A minibinder for a Devosia SleB domain-containing protein, swap by swap

Our target is a cell wall hydrolase SleB domain-containing protein from Devosia, possibly just one domain of it: MTPDLLAAYVASGYQPTAKRAEVANAERDCLAQAIYHEARGESAAGQLAVANVIVNRARSSKYPSSLCGVIYQGAKNGRYRCQFTFACDGRDDAPGERQAWARSMALAKDVYAEYATGEEIGAVPDNALFYHTTNVRPSWAYTYSRVAEVGSHIFYAPN

We start from this 65-residue minibinder: MRRRRSRRERRRERLEREISRIMEELYRRFLRRNPGVEDPIEVFFRRIEFEDDKLLRKLLELQRL

Computed backbone of the complex, before any changes:
Amino acid sequence: MTPDLLAAYVASGYQPTAKRAEVANAERDCLAQAIYHEARGESAAGQLAVANVIVNRARSSKYPSSLCGVIYQGAKNGRYRCQFTFACDGRDDAPGERQAWARSMALAKDVYAEYATGEEIGAVPDNALFYHTTNVRPSWAYTYSRVAEVGSHIFYAPN
Amino acid sequence: MRRRRSRRERRRERLEREISRIMEELYRRFLRRNPGVEDPIEVFFRRIEFEDDKLLRKLLELQRL
Repeated sequence: MTPDLLAAYVASGYQPTAKRAEVANAERDCLAQAIYHEARGESAAGQLAVANVIVNRARSSKYPSSLCGVIYQGAKNGRYRCQFTFACDGRDDAPGERQAWARSMALAKDVYAEYATGEEIGAVPDNALFYHTTNVRPSWAYTYSRVAEVGSHIFYAPN
Repeated sequence: MRRRRSRRERRRERLEREISRIMEELYRRFLRRNPGVEDPIEVFFRRIEFEDDKLLRKLLELQRL
């Protein structure tokens, strides 16, 4: 059998809106920027884990309730208060990094679909809110629970 | 007064074919990525507006025709 998916979709009553499309585009773009700048050198699993923390923050009452809000947190409160350095530094992407950008965008699309429908990402625990690379020992890491290590990143949850 | 419905009708038909092709490919990919989903058509339709920007724009265009 070859069902007509378009006819079934129309009959189902689901309808996209231009506003939701604009929000989705903006949120995916913010997420792709964060993945690209924070994790473009990591494996796919490491990139997914970093994206998972951003989603966990957006779902937490302690953070802004959107991906763009989480990623650009602090940008409007102060020039050096950004949670993500790239959000405040004004740098442009170089053309020679197009493949890394394409991979970041592809991952952001998949992650956003799971985020928007309330599904688990599954790369780190849902309470993982912080991370650092394995080659540093930040003082704040002592105050949180270590919950995962993926690639070159160590992930933490509040106690 | 006669409208240019035959051109509009041809545009609609082309758009429907394009949408159907894209949906079929995305649905096959969805099934590969999501084995064991109890109602895969419903889950796919709920997620479809987030899956592909090109498809979304074409669905919005179809609503206008």

Let's look at the site. Near the target's N-terminus, L5, L6, A8 and Y9 form a greasy helical face, followed by a loop carrying Y14, Q15 and P16. Then come R20, A21, A24 and R28, and close by is a later helix presenting K109, Y112, A113, A116 and T117, with E119 just beyond. The binder brings three helices. The first lies against the target's L5, L6 and Y9, the second reaches from Y9 across to the later helix, and the third covers the region around P16.

All the structures and outcomes here are model predictions, and experiments might tell a different story. Each mutant is built on the best design so far and compared with it.

Mutant 1. We begin with I22L in the binder's first helix, where I22 makes no lasting contact with the target. Our model estimates that the swap leaves binding about the same. The leucine stays out of the interface too, so exchanging these similar greasy side chains probably gives the target little to notice. We keep the starting design.

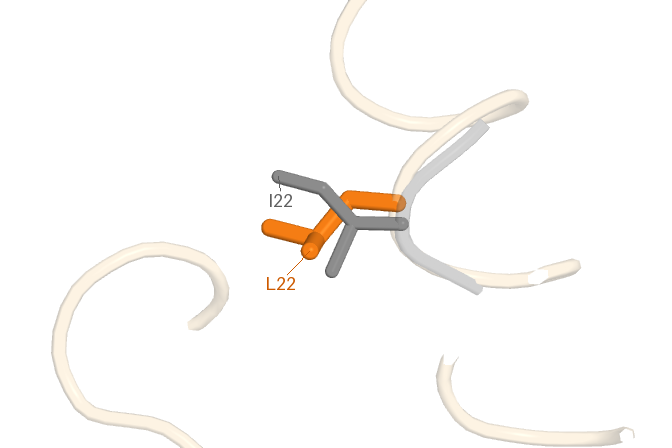
The I22L swap, with the old side chain in gray and the new in orange; target residues would be blue, but none is near enough to draw. In every panel, a dashed line is a polar contact in that particular model; a bond that most other predictions lack is treated as absent in the text.

Mutant 2. Now take E49Y in the second helix. E49 rests against the target's P16 and forms a salt bridge with its R20. Set beside the starting design, the mutant is predicted to be roughly equivalent. The tyrosine still meets P16, and it lies along R20 and hydrogen-bonds to it, which may make up for the missing charge pair. Elsewhere, the binder's R46 takes over from R47 in pairing with the target's E119, while binder R33 lets go of D110 and binder F45 of Y14. We stay with E49.

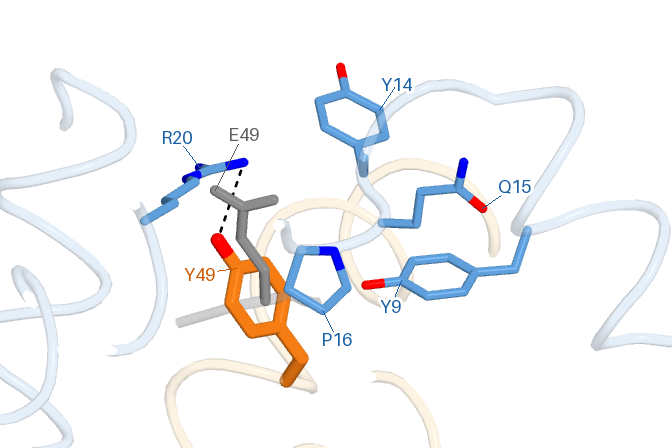
E49Y, shown with the target's Y9, Y14, Q15, P16 and R20.

Mutant 3. Next door is F50L. The binder's F50 sits in a pocket lined by the target's A24, Y112, A113, A116 and T117. With this swap, the predicted interaction is disfavoured, and the model cannot place the binder with confidence. Leucine is still hydrophobic, but it is smaller and lacks a flat ring, so it probably fills the space among those alanines less well. F50 stays.

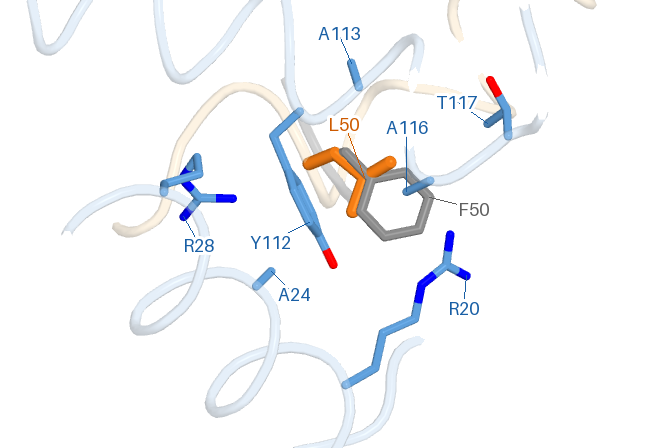
F50L amid the target's R20, A24, R28, Y112, A113, A116 and T117.

Mutant 4. Here is E42Y, in the second helix, where the glutamate only grazes the target's Y14. Adding this swap is expected to make binding tighter. The tyrosine itself does no more than graze Y14, although the binder's neighbouring I41 now settles against the target's L5. A small shift of the helix might be involved, but the contacts don't really explain the gain. The E42Y mutant becomes the best design so far.

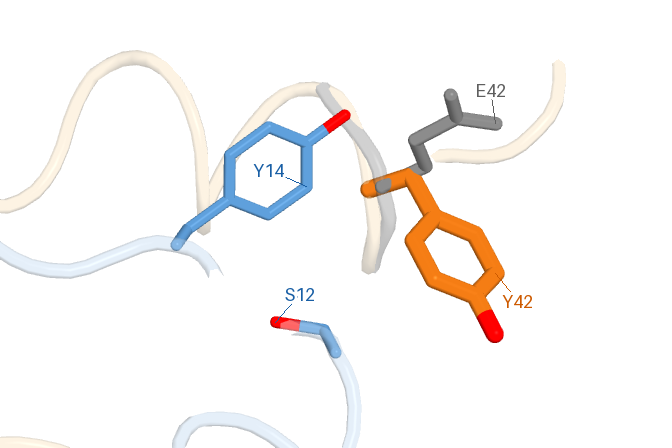
E42Y beside the target's S12 and Y14.

Mutant 5. This one combines Y27P, R47E, F50K and Q63R. The binder's Y27 leans on the target's L5, R47 touches T117 and pairs with E119, F50 fills its pocket, and Q63 hydrogen-bonds to Q15 and the backbone of P16. The model estimates that binding is greatly diminished, and it finds no reliable arrangement for the complex. We have put a proline in a helix, an acid near an acid, and a charge in a greasy pocket. Any of these could hurt, and we can't separate them. We discard the set.

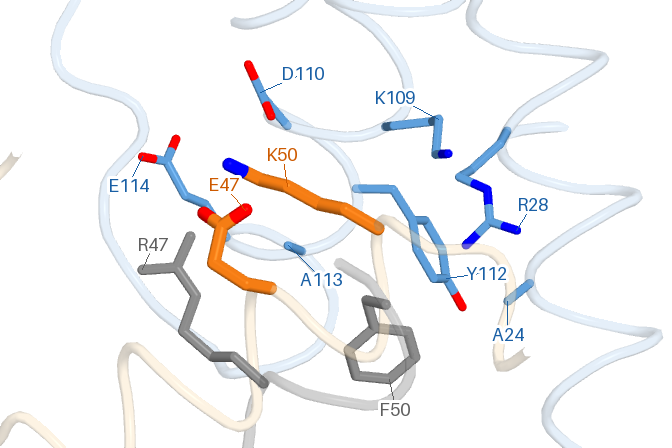
F50K and R47E, laid onto the earlier design's pose, near the target's A24, R28, Y112, A113 and E114.

Mutant 6. We move to the third helix for L56A. The leucine nestles against the target's P16 and A21. Compared with the best design so far, predicted binding is far worse. Alanine hardly reaches P16, and although binder L60 picks up the target's A18, binder F50 loses A24 and binder D53 loses its salt bridge to R28. With these neighbours, the leucine seems to help hold this stretch of the binder in position. We keep L56.

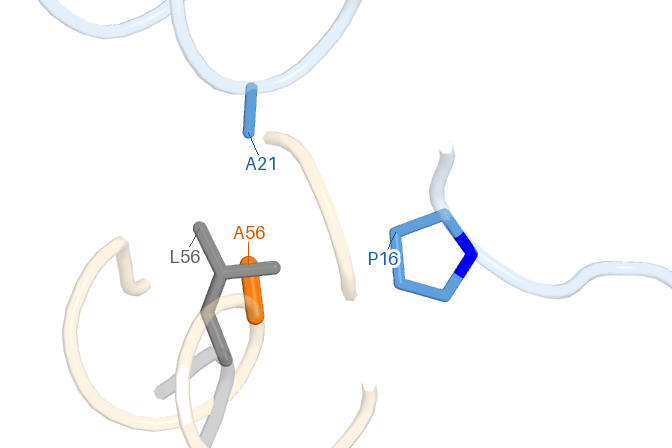
L56A opposite the target's P16 and A21.

Mutant 7. Back to the pocket for F50Y, which adds a hydroxyl to the ring lying among the target's A24, Y112, A113 and A116. Under this variant, the modelled interaction is strongly disfavoured. Yet the tyrosine keeps those contacts, adds T117, and hydrogen-bonds through its backbone to R28. Elsewhere, binder L60 gains A18 and binder I41 loses L5. The contacts don't account for so large a drop, but perhaps the hydroxyl is costly to bury in a snug, mostly nonpolar space. Phenylalanine remains.

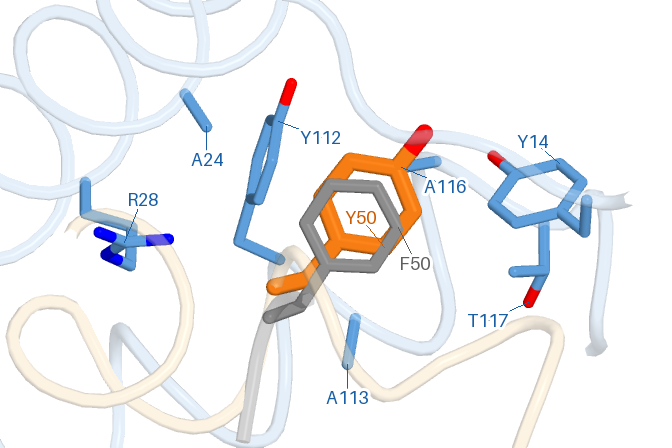
F50Y with the target's A24, R28, Y112, A113, A116 and T117 around it.

Mutant 8. Consider D53P, near the start of the third helix. The aspartate forms salt bridges with the target's R28 and K109. Introducing the proline is predicted to make binding much weaker, and the binder's placement becomes uncertain. Proline removes the charge and restricts the backbone, and in this particular sequence there may be nothing to compensate. We leave D53 in place.

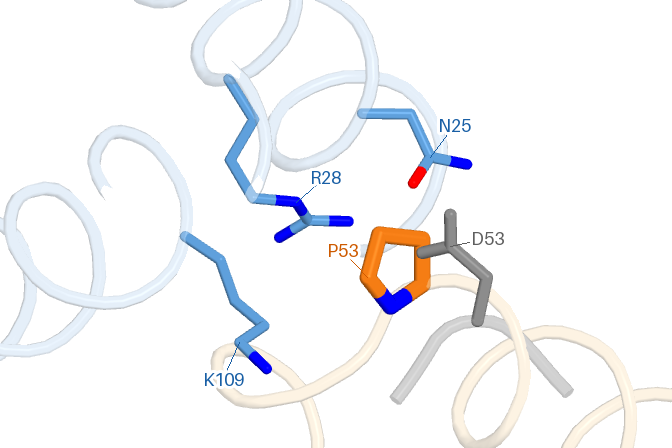
D53P facing the target's N25, R28 and K109.

Mutant 9. Now we have M23Y, R46E, F50M and Q63W together. The binder's M23 lies among the target's L5, L6 and Y9, R46 rests on Y14, F50 occupies the pocket, and Q63 hydrogen-bonds to the loop at Q15 and P16. Our model estimates a large loss of binding and offers no trustworthy pose. Losing the ring at position 50 would fit what we have seen, but the bulkier residues at 23 and 63 or the reversed charge at 46 could also contribute. None is carried forward.

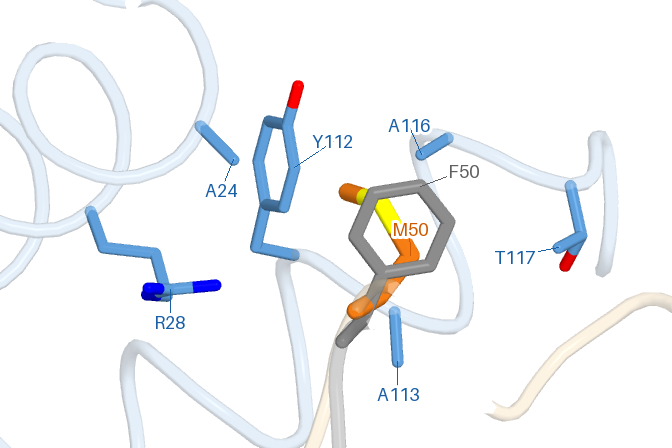
F50M, laid onto the earlier design's pose, with the target's A24, R28, Y112, A113, A116 and T117.

Mutant 10. With L56E we revisit the leucine that covers the target's P16 and A21. Against the best design so far, the computed result is far worse, with no convincing docked structure. Proline and alanine offer a carboxylate no partner, so the swap likely gives up a greasy contact and adds a poorly satisfied charge. Again we keep L56.

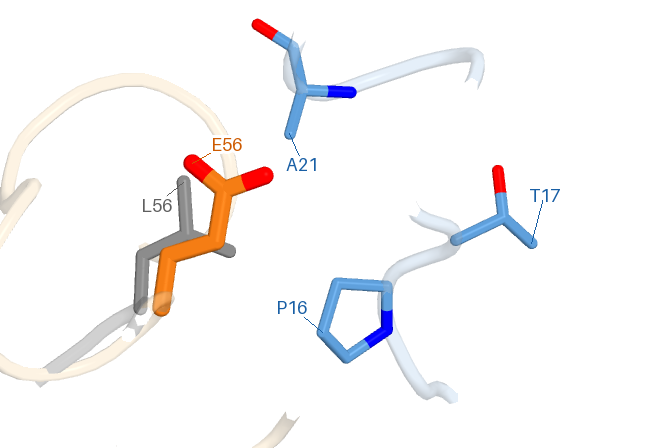
L56E, laid onto the earlier design's pose, next to the target's P16, T17 and A21.

Mutant 11. Here the swaps are Y27E, R33Y, F45M and D53N. The binder's Y27 touches the target's L5, R33 pairs with D110, F45 spreads over A8, Y9, S12 and Y14, and D53 pairs with R28 and K109. In this variant, the interaction is predicted to be heavily disfavoured, and the model can't settle on a pose. Aromatic packing and charge pairing are removed together, so the loss may well be shared, and we can't assign it to one swap. We set this mutant aside.

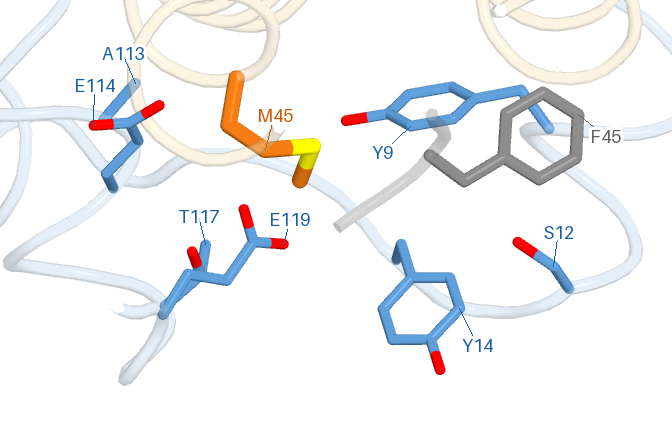
F45M, laid onto the earlier design's pose, with target residues including Y9, S12 and Y14.

Mutant 12. This mutant combines Y42E, E51S, D53P and L56A. The binder's Y42 skims the target's Y14, E51 sits near the like-charged D110, D53 pairs with R28 and K109, and L56 covers P16 and A21. Together, these swaps are expected to make binding tighter. The restored E42 lies against Y14 and hydrogen-bonds to it, S51 brushes R28, K109 and A113, P53 presses against R28 and K109, and A56 just reaches P16. Binder R46 gains a salt bridge to E119, R47 meets A113, and F50 trades A24 for R20. Remember that D53P and L56A each did badly in the predictions alone. Relieving the repulsion at 51 may help, or the smaller residues may let this region seat differently, but no swap can claim the credit. All four go into the best design so far.

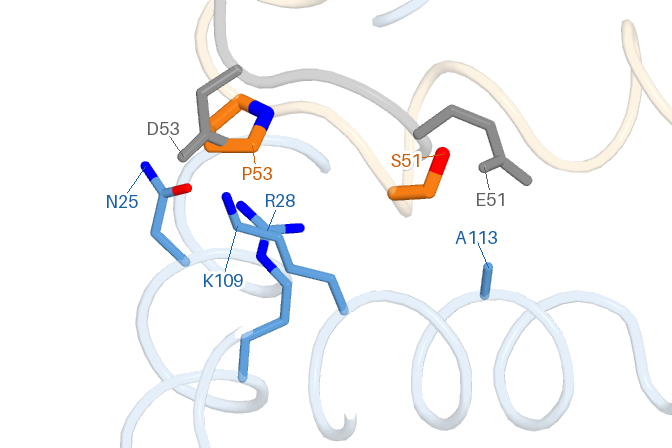
D53P and E51S near the target's N25, R28, K109 and A113.

Mutant 13. On that new background come M23E, F50H, P53E and L59M. The binder's M23 contacts the target's L5, L6 and Y9, while F50 lies among R20, Y112, A113, A116 and T117, its backbone hydrogen-bonded to R28. P53 rests on R28 and K109, and L59 on Y9 and P16. The model estimates sharply diminished binding and is unsure where the binder goes. Polar side chains at the hydrophobic positions 23 and 50 are plausible causes, though neither is tested alone. We keep none of these swaps.

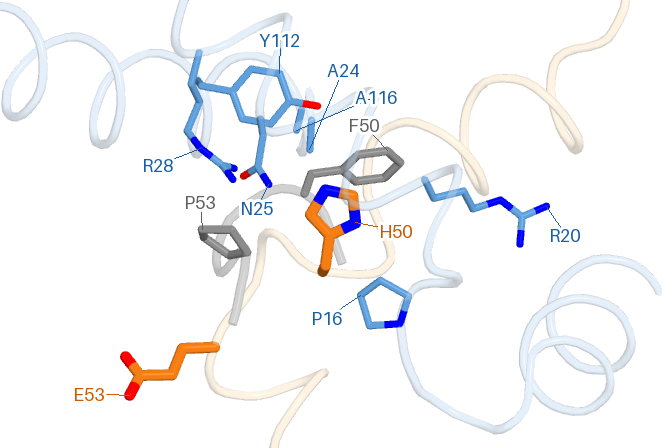
F50H and P53E with target residues including R20, A24, R28, Y112 and A116.

Mutant 14. Next is I41E in the second helix, where the isoleucine now makes only glancing contact with the target's L5. Relative to the best design so far, predicted binding is better. The glutamate lies against L5, presumably using the nonpolar stem of its side chain, while binder Q63 loses its hydrogen bond to Q15. This edge position may suit a residue that can touch leucine and still leave its charge in water. We carry I41E forward.

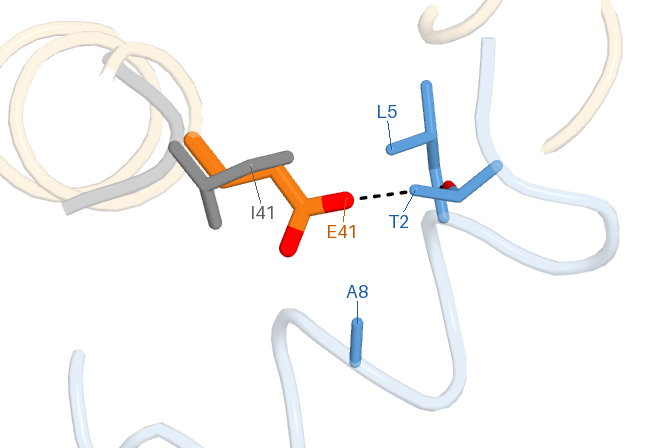
I41E alongside the target's T2, L5 and A8.

Mutant 15. Now take R46F, E49T, S51W and L59V. The binder's R46 touches the target's Y14 and T117 and pairs with E119, and E49 touches P16 and pairs with R20. S51 lightly meets R28, K109 and A113, and L59 sits on Y9 and P16. Under these swaps, the computed interaction is strongly disfavoured. Plenty of contact survives: F46 keeps Y14 and T117, W51 meets A113, and V59 touches Y9, Q15 and P16. T49 lies against Y14 and P16 and hydrogen-bonds to Y9 and the Y14 backbone. But the salt bridges from 46 and 49 are gone, and binder R47 loses both A113 and E119. Shedding those charge pairs together may outweigh the new contacts. We drop the set.

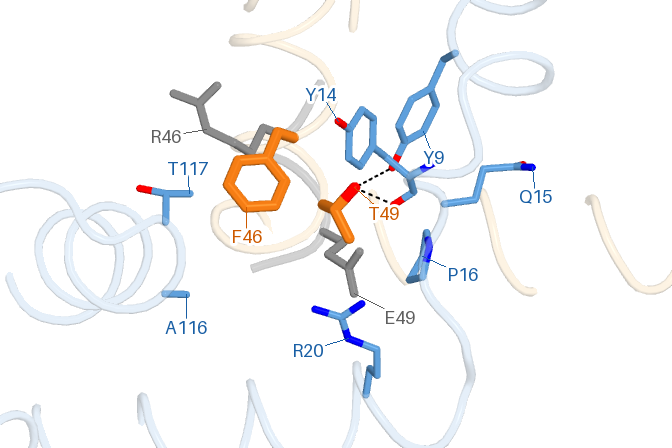
E49T and R46F with target residues including Y9, Y14, P16, R20 and T117.

Mutant 16. Here we have F45A, E49N, P53A and Q63D. The binder's F45 covers the target's L5, A8, Y9 and Y14, E49 engages P16 and R20, P53 leans on R28 and K109, and Q63 hydrogen-bonds to the P16 backbone. Adding these swaps is expected to make binding much weaker, and no dependable pose emerges. Removing the F45 ring probably leaves a sizeable gap, but the other three swaps may matter too. The best design so far is unchanged.

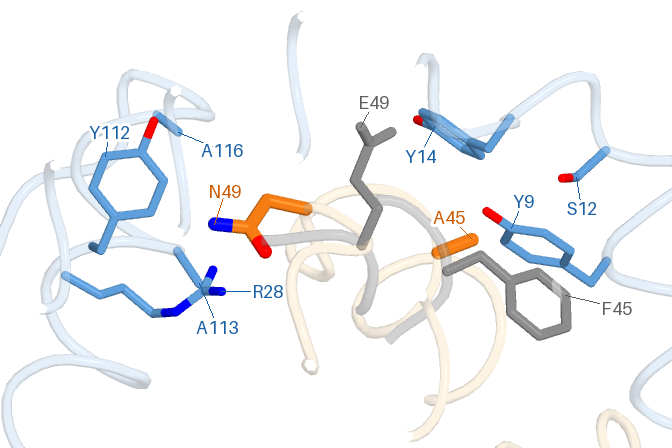
E49N and F45A, laid onto the earlier design's pose, with target residues including Y9, S12 and Y14.

Mutant 17. E25R reverses a charge in the first helix, at a position with no persistent target contact. Our model estimates that binding hardly changes. The arginine makes no lasting contact either, and although binder R29 gains a salt bridge with the target's D110, that peripheral pair apparently adds little. We keep E25.

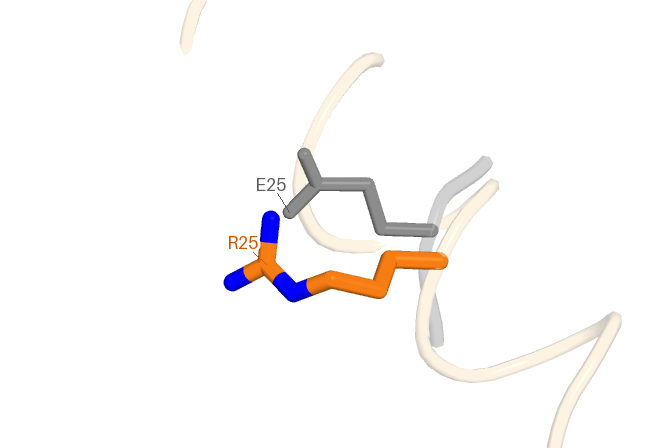
E25R, with no target residue close enough to be drawn.

The overall best is therefore mutant 14, which carries I41E, E51S, D53P and L56A, with position 42 back to its original glutamate. It is predicted to bind far better than the starting design, and the model is confident of its interface.

Here is its sequence: MRRRRSRRERRRERLEREISRIMEELYRRFLRRNPGVEDPEEVFFRRIEFSDPKLARKLLELQRL

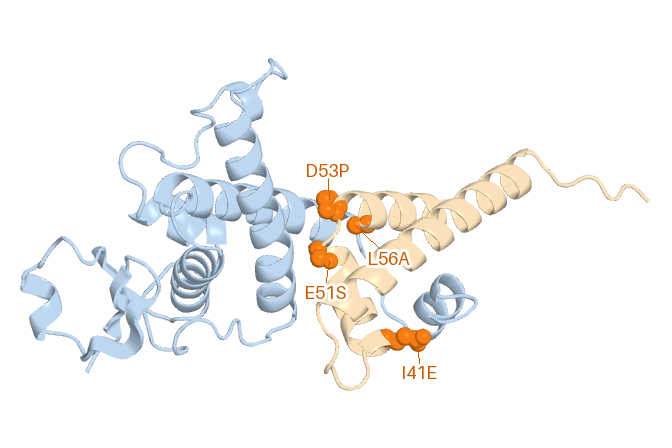
The whole final complex, with the target pale blue, the binder pale orange, and side chains that differ from the start as orange spheres.

So what does this target want? Most clearly, the predictions favour phenylalanine at binder position 50, against the target's Y112, A113, A116 and T117. Leucine and tyrosine each fare worse there, as does every combination that replaces it. The favoured design also covers the target's L5, L6 and Y9 and the loop around P16 with hydrophobic side chains, namely I19, M23, Y27, F45, I48, L59, L60 and L62, although none of these is tested singly.

Around that core, the predictions favour complementary polar groups: arginines at binder positions 46 and 47 facing the target's E119 and E114, glutamate at 49 facing R20, with tyrosine doing about as well, and glutamine at 63 reaching the P16 backbone. Glutamate also suits the edge at 41, while the swaps at 22 and 25 make little difference.

Finally, the predictions favour S51, P53 and A56 as a group, alongside E42. They argue against introducing that proline or alanine alone, putting glutamate at 56 over the target's P16 and A21, or stripping several aromatic contacts or salt bridges at once.